# Nanobody mutations on a LysR family regulator

The surface covered by the binder was a largely helical patch, edged by loops, where aromatic and aliphatic side chains lay among polar and acidic ones. It belonged to a LysR family transcriptional regulator from Burkholderiales, of which the sequence here may be a single domain.

Target: MQATTASRASATRAASASHHDDDADLRAYNAVFSELGLRFRWHIETLHWLNSLEADCEKTRIALYLETCQPHLLNAYDADFLSQLIYSKKHEHCRCFMELNMR

Starting nanobody (VHH): QVQLQESGGGLVQPGGSLRLSCTASESTLNILLMGWYRQISGKERELVARISYSERLIDYSDSVKGRFTITRDNTKNTVYLQMNSLKRGDTAVYYCNAIRHGDYLFRNIWGQGTQVTVSS

Backbone model:
Amino acid sequence: MQATTASRASATRAASASHHDDDADLRAYNAVFSELGLRFRWHIETLHWLNSLEADCEKTRIALYLETCQPHLLNAYDADFLSQLIYSKKHEHCRCFMELNMR
Amino acid sequence: QVQLQESGGGLVQPGGSLRLSCTASESTLNILLMGWYRQISGKERELVARISYSERLIDYSDSVKGRFTITRDNTKNTVYLQMNSLKRGDTAVYYCNAIRHGDYLFRNIWGQGTQVTVSS
């Protein structure tokens, strides 16, 4: 057994954590959009810009995107409801990814 | 192409007030955020205030909270910055900014800037 599996994995994640975290978030969001039958996808530039808003709440960023870029969805769903649903599903994807990598 | 027309700058004494306006040349529905940045001489451009189309997000920098108020009139494609209790440290060029979404990208649109000078 290697001296520290956590040490080697930690060094790899630290070296690319900024970009790797954004890529993982992008994949998680786009997977959630697919699961929910939504027909839009985010590009990495979309995620970077939304993250730059310095708003504390990820749900707020999702709601702003929906209101501005996908307003047609809000004829049937409240922005707060849909942004909460997307946020919760995205969090499930991130938790599963972290659990797989820890084992 | 969206263009921003600014007005309302000028010279004012400390404690005075000014109201800045910024009108977009097109409907602001596709504009996520509109607001104001300022550039104090010798410094980087900094956020002053911003507001979303639905007003879900309204942000102020700490240095202007309680003194400045941003509002918008979507029927006129216009945002306003009411600047009260002005201080000499508020002297700057104030730039209207809009963040427009199109072709899967967010793009900054900037006004030409309007000078605000606070001096006794």

Every structure and binding effect described here was computed, and none was measured. Residues are numbered sequentially along each chain, without an antibody numbering scheme. Each round added mutations to the template, meaning the best design up to that point.

## The three binder loops

Round 1 introduced p.Ile99Ala, and predicted affinity decreased relative to the template. The mutation cut a branched hydrophobic side chain in CDR3 down to a methyl group. Neither the starting nanobody nor the variant could be placed reliably on the target, so no particular contact could be blamed.

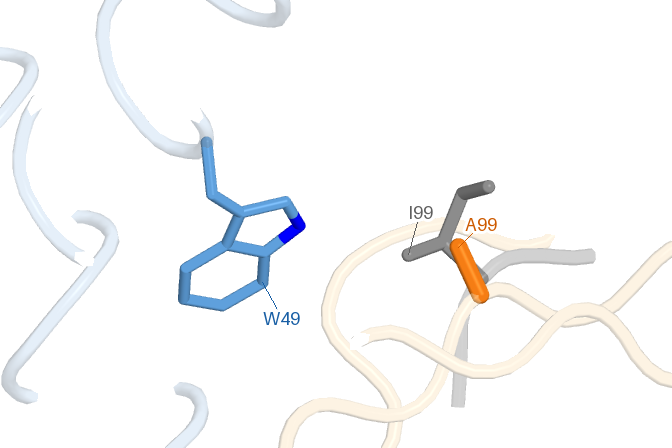
The p.Ile99Ala site with target Trp49, showing the old side chain in gray, the new one in orange and the target in blue. Dashes in these pictures mark polar contacts in a single prediction; the text goes by what most predictions agree on, which may be fewer bonds.

Under p.Tyr53Arg in round 2, modelled binding was worse. An aromatic ring in CDR2 gave way to a flexible, positively charged side chain. The binding position was uncertain both before and after, leaving the result unexplained.

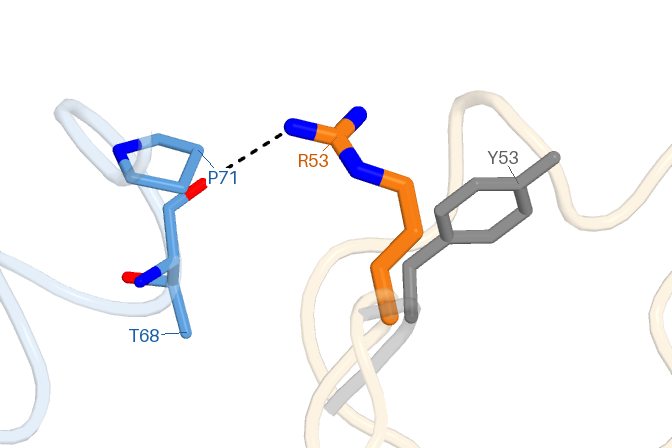
The p.Tyr53Arg site with target Thr68 and Pro71, the old binder overlaid on the new pose.

Round 3's pairing of p.Leu32Ala and p.His101Asn was worth a look because it impaired predicted binding. It shortened a CDR1 side chain and replaced a CDR3 ring with an amide. Without a trustworthy complex, the effects could not be separated.

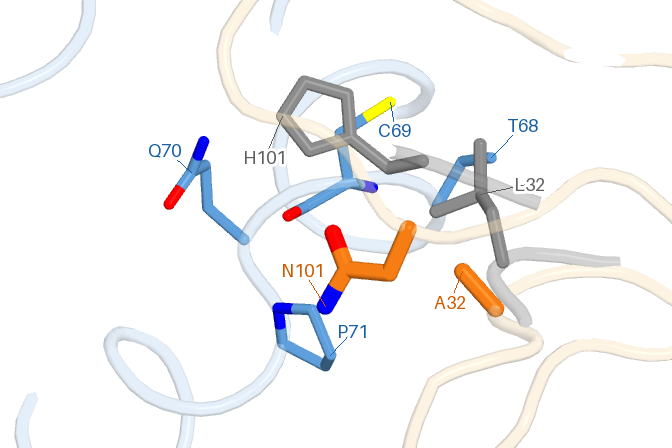
The p.Leu32Ala and p.His101Asn sites with target Thr68, Cys69, Gln70 and Pro71, the old binder overlaid on the new pose.

Round 4 placed p.Asn30Gly and p.Leu57Val on the binder, and computed affinity decreased. These mutations removed side-chain bulk from CDR1 and CDR2, respectively. Again no dependable pose emerged, and the starting sequence remained the template.

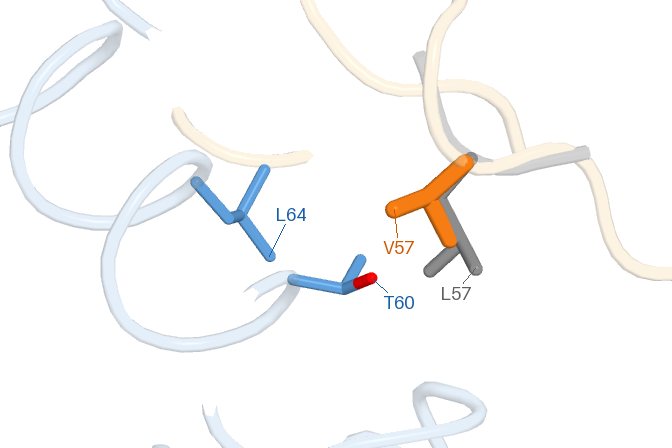
The p.Leu57Val site with target Thr60 and Leu64.

Under p.Asn30Gly, p.Leu32Ala and p.Asn108Asp in round 5, predicted binding was far better. The nanobody now had a well-defined position. In CDR1, Ala32 nestled against target Trp49 and Thr68, while Gly30 grazed target Thr68. Asp108 in CDR3 made no consistent contact.

Small side chains may have let CDR1 approach the helices closely. However, Gly30 and Ala32 had each appeared in an unsuccessful pair, and this round could not assign credit to any one mutation. All three entered the template.

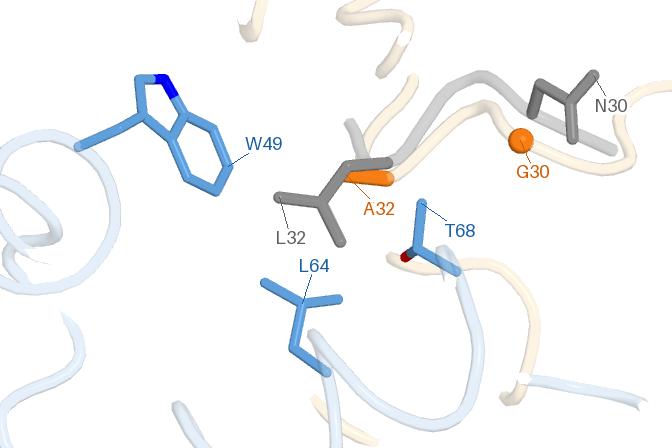
The p.Leu32Ala and p.Asn30Gly sites with target Trp49, Leu64 and Thr68.

## The CDR3 and CDR2 contacts

In round 6, p.His101Asn deserved attention because it greatly impaired modelled binding. The binder's His101 had rested against target Cys69, and with asparagine the complex could no longer be placed confidently. Both side chains can form hydrogen bonds, so the loss probably concerned the broader packing face of the histidine ring.

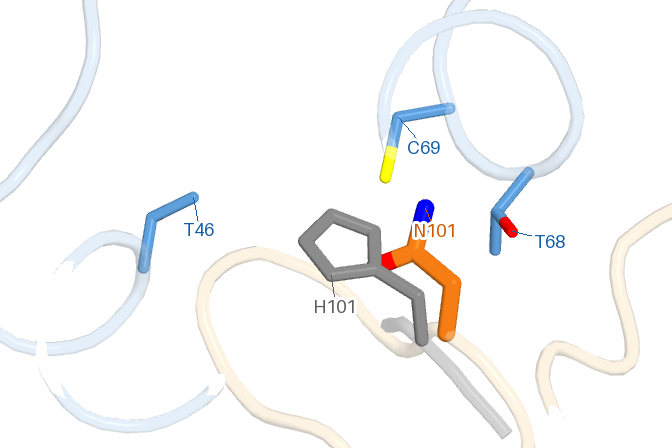
The p.His101Asn site with target Thr46, Thr68 and Cys69.

Round 7 combined p.Ser54Ala, p.Leu57Asn and p.Phe106Val, and predicted affinity fell far below the template's. In CDR2, Ser54 had hydrogen-bonded to target Glu67, and Leu57 had brushed target Ala55. In CDR3, Phe106 had lain against target Thr46 and Trp49.

The variant had no reliable pose. Losing the hydroxyl, making position 57 polar or removing the aromatic ring could each have contributed. The template was kept.

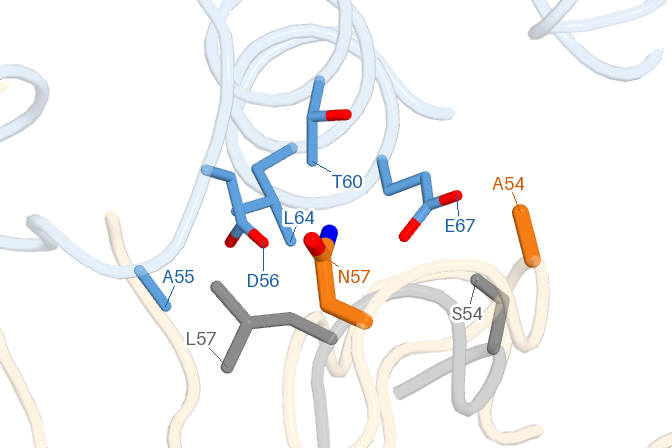
The p.Leu57Asn and p.Ser54Ala sites with target Ala55, Asp56, Thr60, Leu64 and Glu67.

Under p.Tyr53Arg in round 8, computed binding was better. The binder's Tyr53 had made no lasting contact, whereas Arg53 formed a backbone hydrogen bond with target Glu67. Positive charge may have suited this acidic neighborhood, although no salt bridge from Arg53 appeared.

The same mutation had done worse in round 2, which suggested that its value depended on a binder already seated on the target. Arg53 was carried forward.

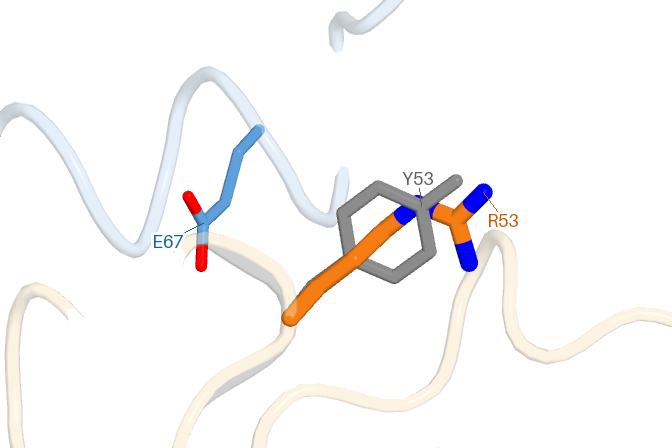
The p.Tyr53Arg site with target Glu67, the old binder overlaid on the new pose.

Round 9's p.Ala32Tyr, p.Arg50Val and p.Leu57Asn merited a look because together they severely impaired predicted binding. The binder's Ala32 had fitted against target Trp49 and Thr68. In CDR2, Arg50 had lightly touched target Leu53 and Glu54, and Leu57 had skimmed target Leu53, Ala55, Thr60 and Leu64.

The pose became uncertain. A tyrosine may have been too large for the space that alanine occupied, but the lost positive charge and the new amide were also possible causes.

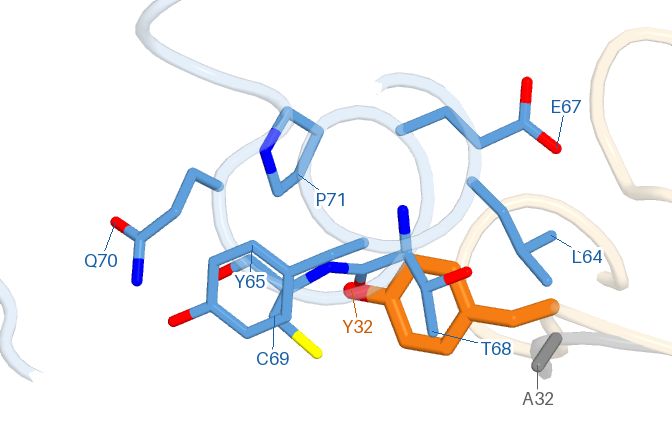
The p.Ala32Tyr site with target Leu64, Tyr65, Glu67, Thr68, Cys69, Gln70 and Pro71, the variant overlaid on the earlier design's pose.

Round 10 put p.Leu57Val and p.Tyr104His on the binder, and predicted affinity increased. Val57 exchanged leucine's scattered, glancing contacts for packing against target Asp56. In CDR3, His104 did what tyrosine had done, resting on target His43 and making a backbone hydrogen bond with target Thr46.

The visible change was therefore at position 57, but neither mutation was tested alone, and valine had been part of the unsuccessful round 4. Both joined the template.

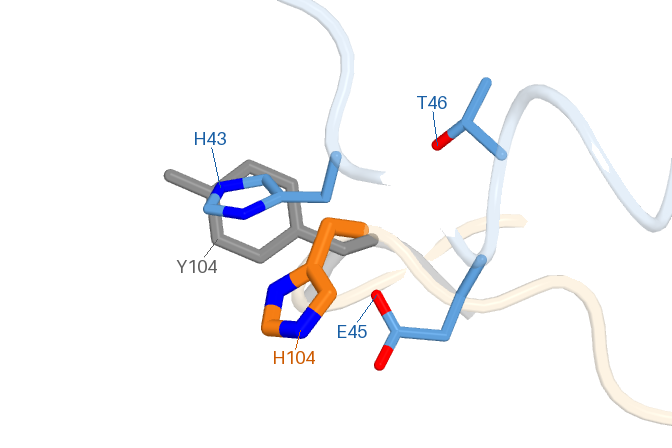
The p.Tyr104His site with target His43, Glu45 and Thr46.

## CDR2 and the acidic residues

Under p.Arg53Pro, p.Arg56Gly and p.Val57Ile in round 11, modelled binding was far worse. The binder's Arg56 had lain across target Ala63 and formed salt bridges with target Glu67 and Asp80, whereas Gly56 only grazed target Thr60. Pro53 lost the backbone hydrogen bond and merely brushed target Leu64, Glu67 and Thr68.

The pose shifted, with Ile57 reaching target Thr60 and Leu64 as well as Asp56. That extra packing apparently could not offset the loss of two arginines facing an acidic surface, though their individual costs were unknown.

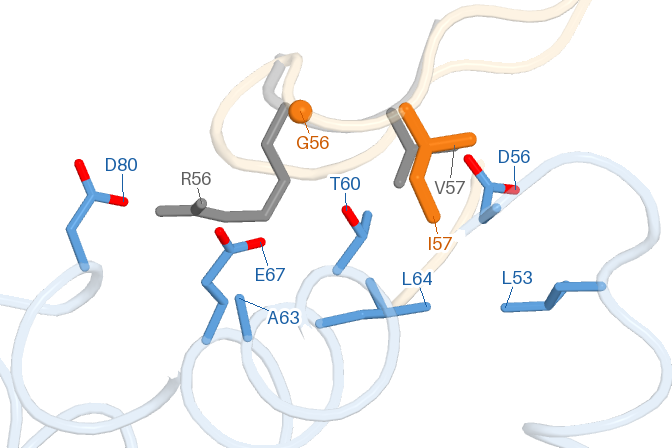
The p.Arg56Gly and p.Val57Ile sites with target Leu53, Asp56, Thr60, Ala63, Leu64, Glu67 and Asp80.

In round 12, p.Leu33Ile, p.Ser54Asn and p.Val57Ile were instructive because they sharply impaired predicted binding. In CDR1, Ile33 kept leucine's contact with target Trp49. The binder's Ser54 had held target Glu67 through both backbone and side-chain hydrogen bonds, but Asn54 leaned on target Leu64 instead. Ile57 left target Asp56 for Leu53, Ala55 and Thr60.

As the binder shifted, its Leu29 met target Pro71, its Ser52 met target Leu64, and its Gly30 made a main-chain hydrogen bond with target Thr68. Its Asp59 also escaped the like charge of target Asp56. However, binder Arg56 lost its packing on target Ala63 and its salt bridge to Glu67. The grip on Glu67 seemed to matter more than all these gains, and the template stayed unchanged.

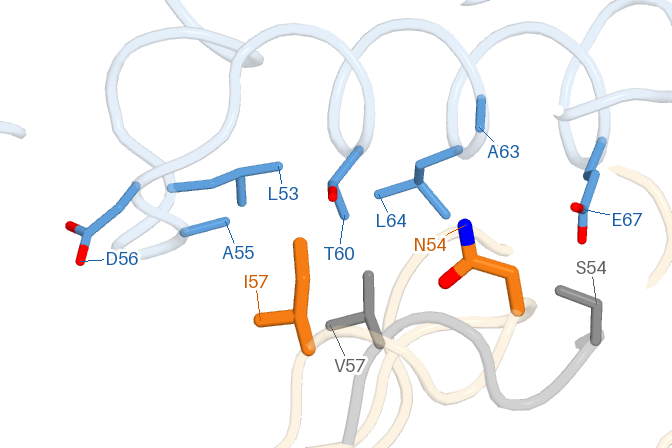
The p.Val57Ile and p.Ser54Asn sites with target Leu53, Ala55, Asp56, Thr60, Ala63, Leu64 and Glu67.

## Around target Trp49, Glu67, Thr68 and Cys69

Round 13 tried p.His101Asn on the updated binder, and computed affinity decreased steeply. As in round 6, His101 had packed against target Cys69, and the asparagine variant lacked a credible pose. The intervening mutations had evidently not made this ring dispensable.

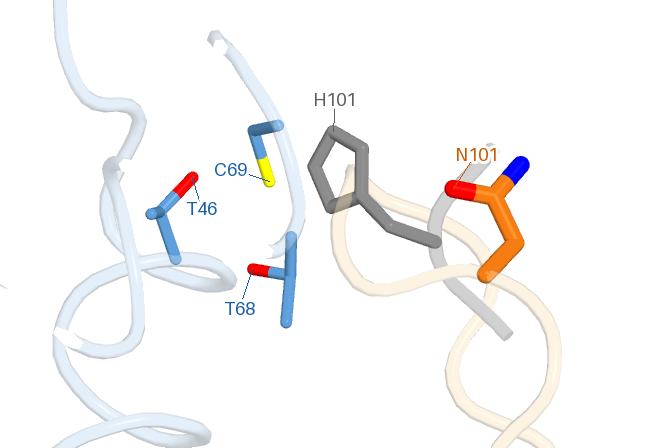
The p.His101Asn site with target Thr46, Thr68 and Cys69.

Under p.Ser52Thr in round 14, predicted binding was much worse. Ser52 in CDR2 had only skirted target Leu64 and Glu67. Threonine pressed against Glu67, and the binder adopted a different pose. Since the hydroxyl was retained, the added methyl group was the likely problem, perhaps crowding the glutamate that neighboring binder residues held.

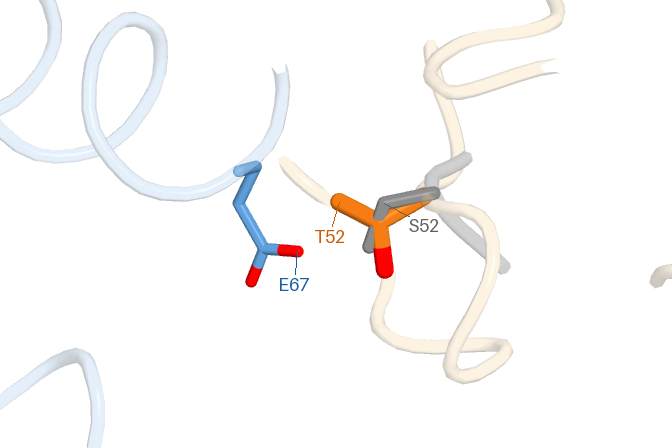
The p.Ser52Thr site with target Glu67, the old binder overlaid on the new pose.

Round 15's p.Phe106Ile was worth examining because it heavily impaired modelled binding. The binder's Phe106 had covered target Thr46 and Trp49, and with isoleucine no convincing complex remained. Hydrophobicity alone seemed insufficient, perhaps because a branched chain cannot reproduce a flat ring's fit against tryptophan. The valine variant in round 7 was consistent with that reading.

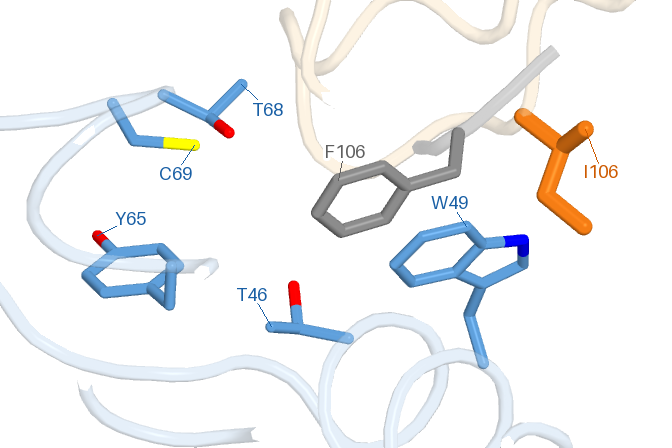
The p.Phe106Ile site with target Thr46, Trp49, Tyr65, Thr68 and Cys69, the variant overlaid on the earlier design's pose.

Round 16 brought together p.Gly30Tyr, p.Arg56Val and p.Val57His, and predicted affinity dropped far below the template's. The binder's Gly30 had grazed target Thr68, and its Val57 had rested on target Asp56. Both became rings, while position 56 lost the arginine that lay on target Ala63 and paired with Glu67 and Asp80. The pose was no longer dependable, and either crowding or lost charge could have been responsible.

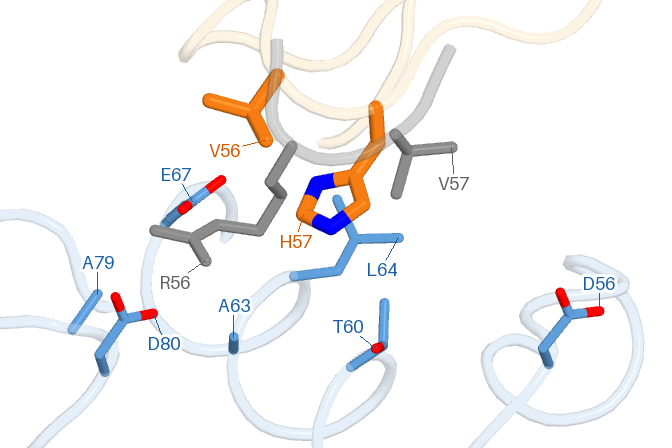
The p.Arg56Val and p.Val57His sites with target Asp56, Thr60, Ala63, Leu64, Glu67, Ala79 and Asp80.

Under p.Gly30Asn in round 17, computed binding was far worse. Restoring the original CDR1 residue left the light contact with target Thr68 intact, but binder Ser54 lost its backbone hydrogen bond to target Glu67. The local contact did not explain so large an effect. Glycine's backbone freedom may have helped CDR1 and CDR2 settle together, although round 4 suggested that glycine alone was not enough.

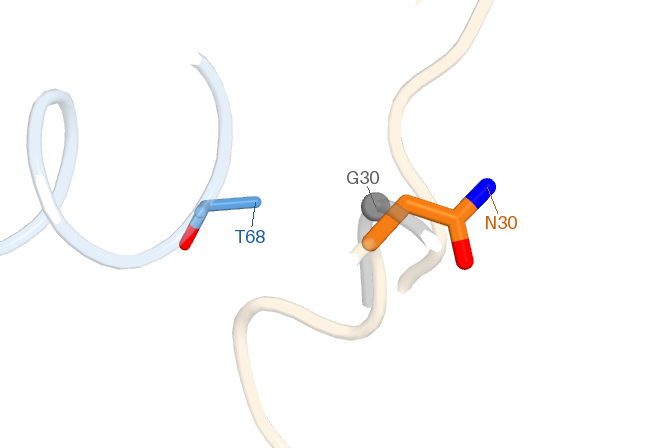
The p.Gly30Asn site with target Thr68.

## What the target wants from a binder

The best design was the round 10 template, which was predicted to bind far better than the start and had a confidently modelled interface. It carried p.Asn30Gly, p.Leu32Ala, p.Tyr53Arg, p.Leu57Val, p.Tyr104His and p.Asn108Asp.

Final nanobody: QVQLQESGGGLVQPGGSLRLSCTASESTLGIALMGWYRQISGKERELVARISRSERVIDYSDSVKGRFTITRDNTKNTVYLQMNSLKRGDTAVYYCNAIRHGDHLFRDIWGQGTQVTVSS

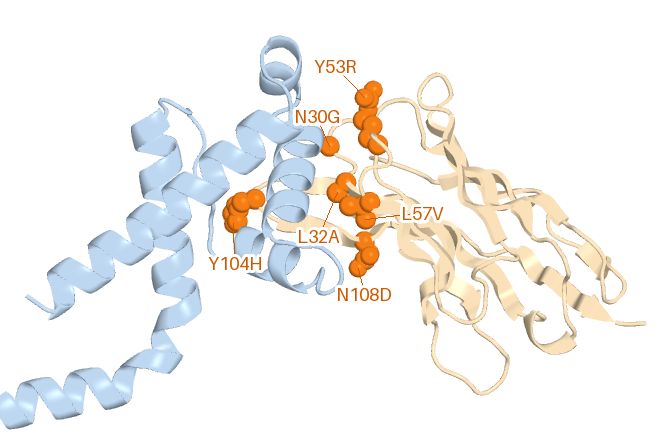
The final complex, with the target in pale blue, the binder in pale orange and side chains that differ from the start as orange spheres.

The predictions favored a close nonpolar fit around target Trp49, supplied by binder Ala32, Leu33, Ile99 and Phe106. Single mutations supported an aromatic ring at binder position 106, histidine at 101 against target Cys69, and glycine at 30 beside target Thr68. Nearby, binder Leu105 packed against target Glu45, and position 104 accepted either tyrosine or histidine against target His43.

Around target Glu67, the predictions favored hydrogen bonds and positive charge: binder Arg53, a compact Ser54, and an Arg56 long enough to reach target Asp80 as well. Binder position 52 did better with serine than threonine. The evidence for Ala32, Ser54, Arg56 and Val57 came from combined mutations and was less direct. The like-charge pairing of binder Asp59 with target Asp56 remained, and no mutation at position 59 was tested.

The models argued for avoiding added bulk at binder positions 30, 32 and 52, removal of the rings at 101 and 106, and extra packing gained at the expense of the bonds to target Glu67.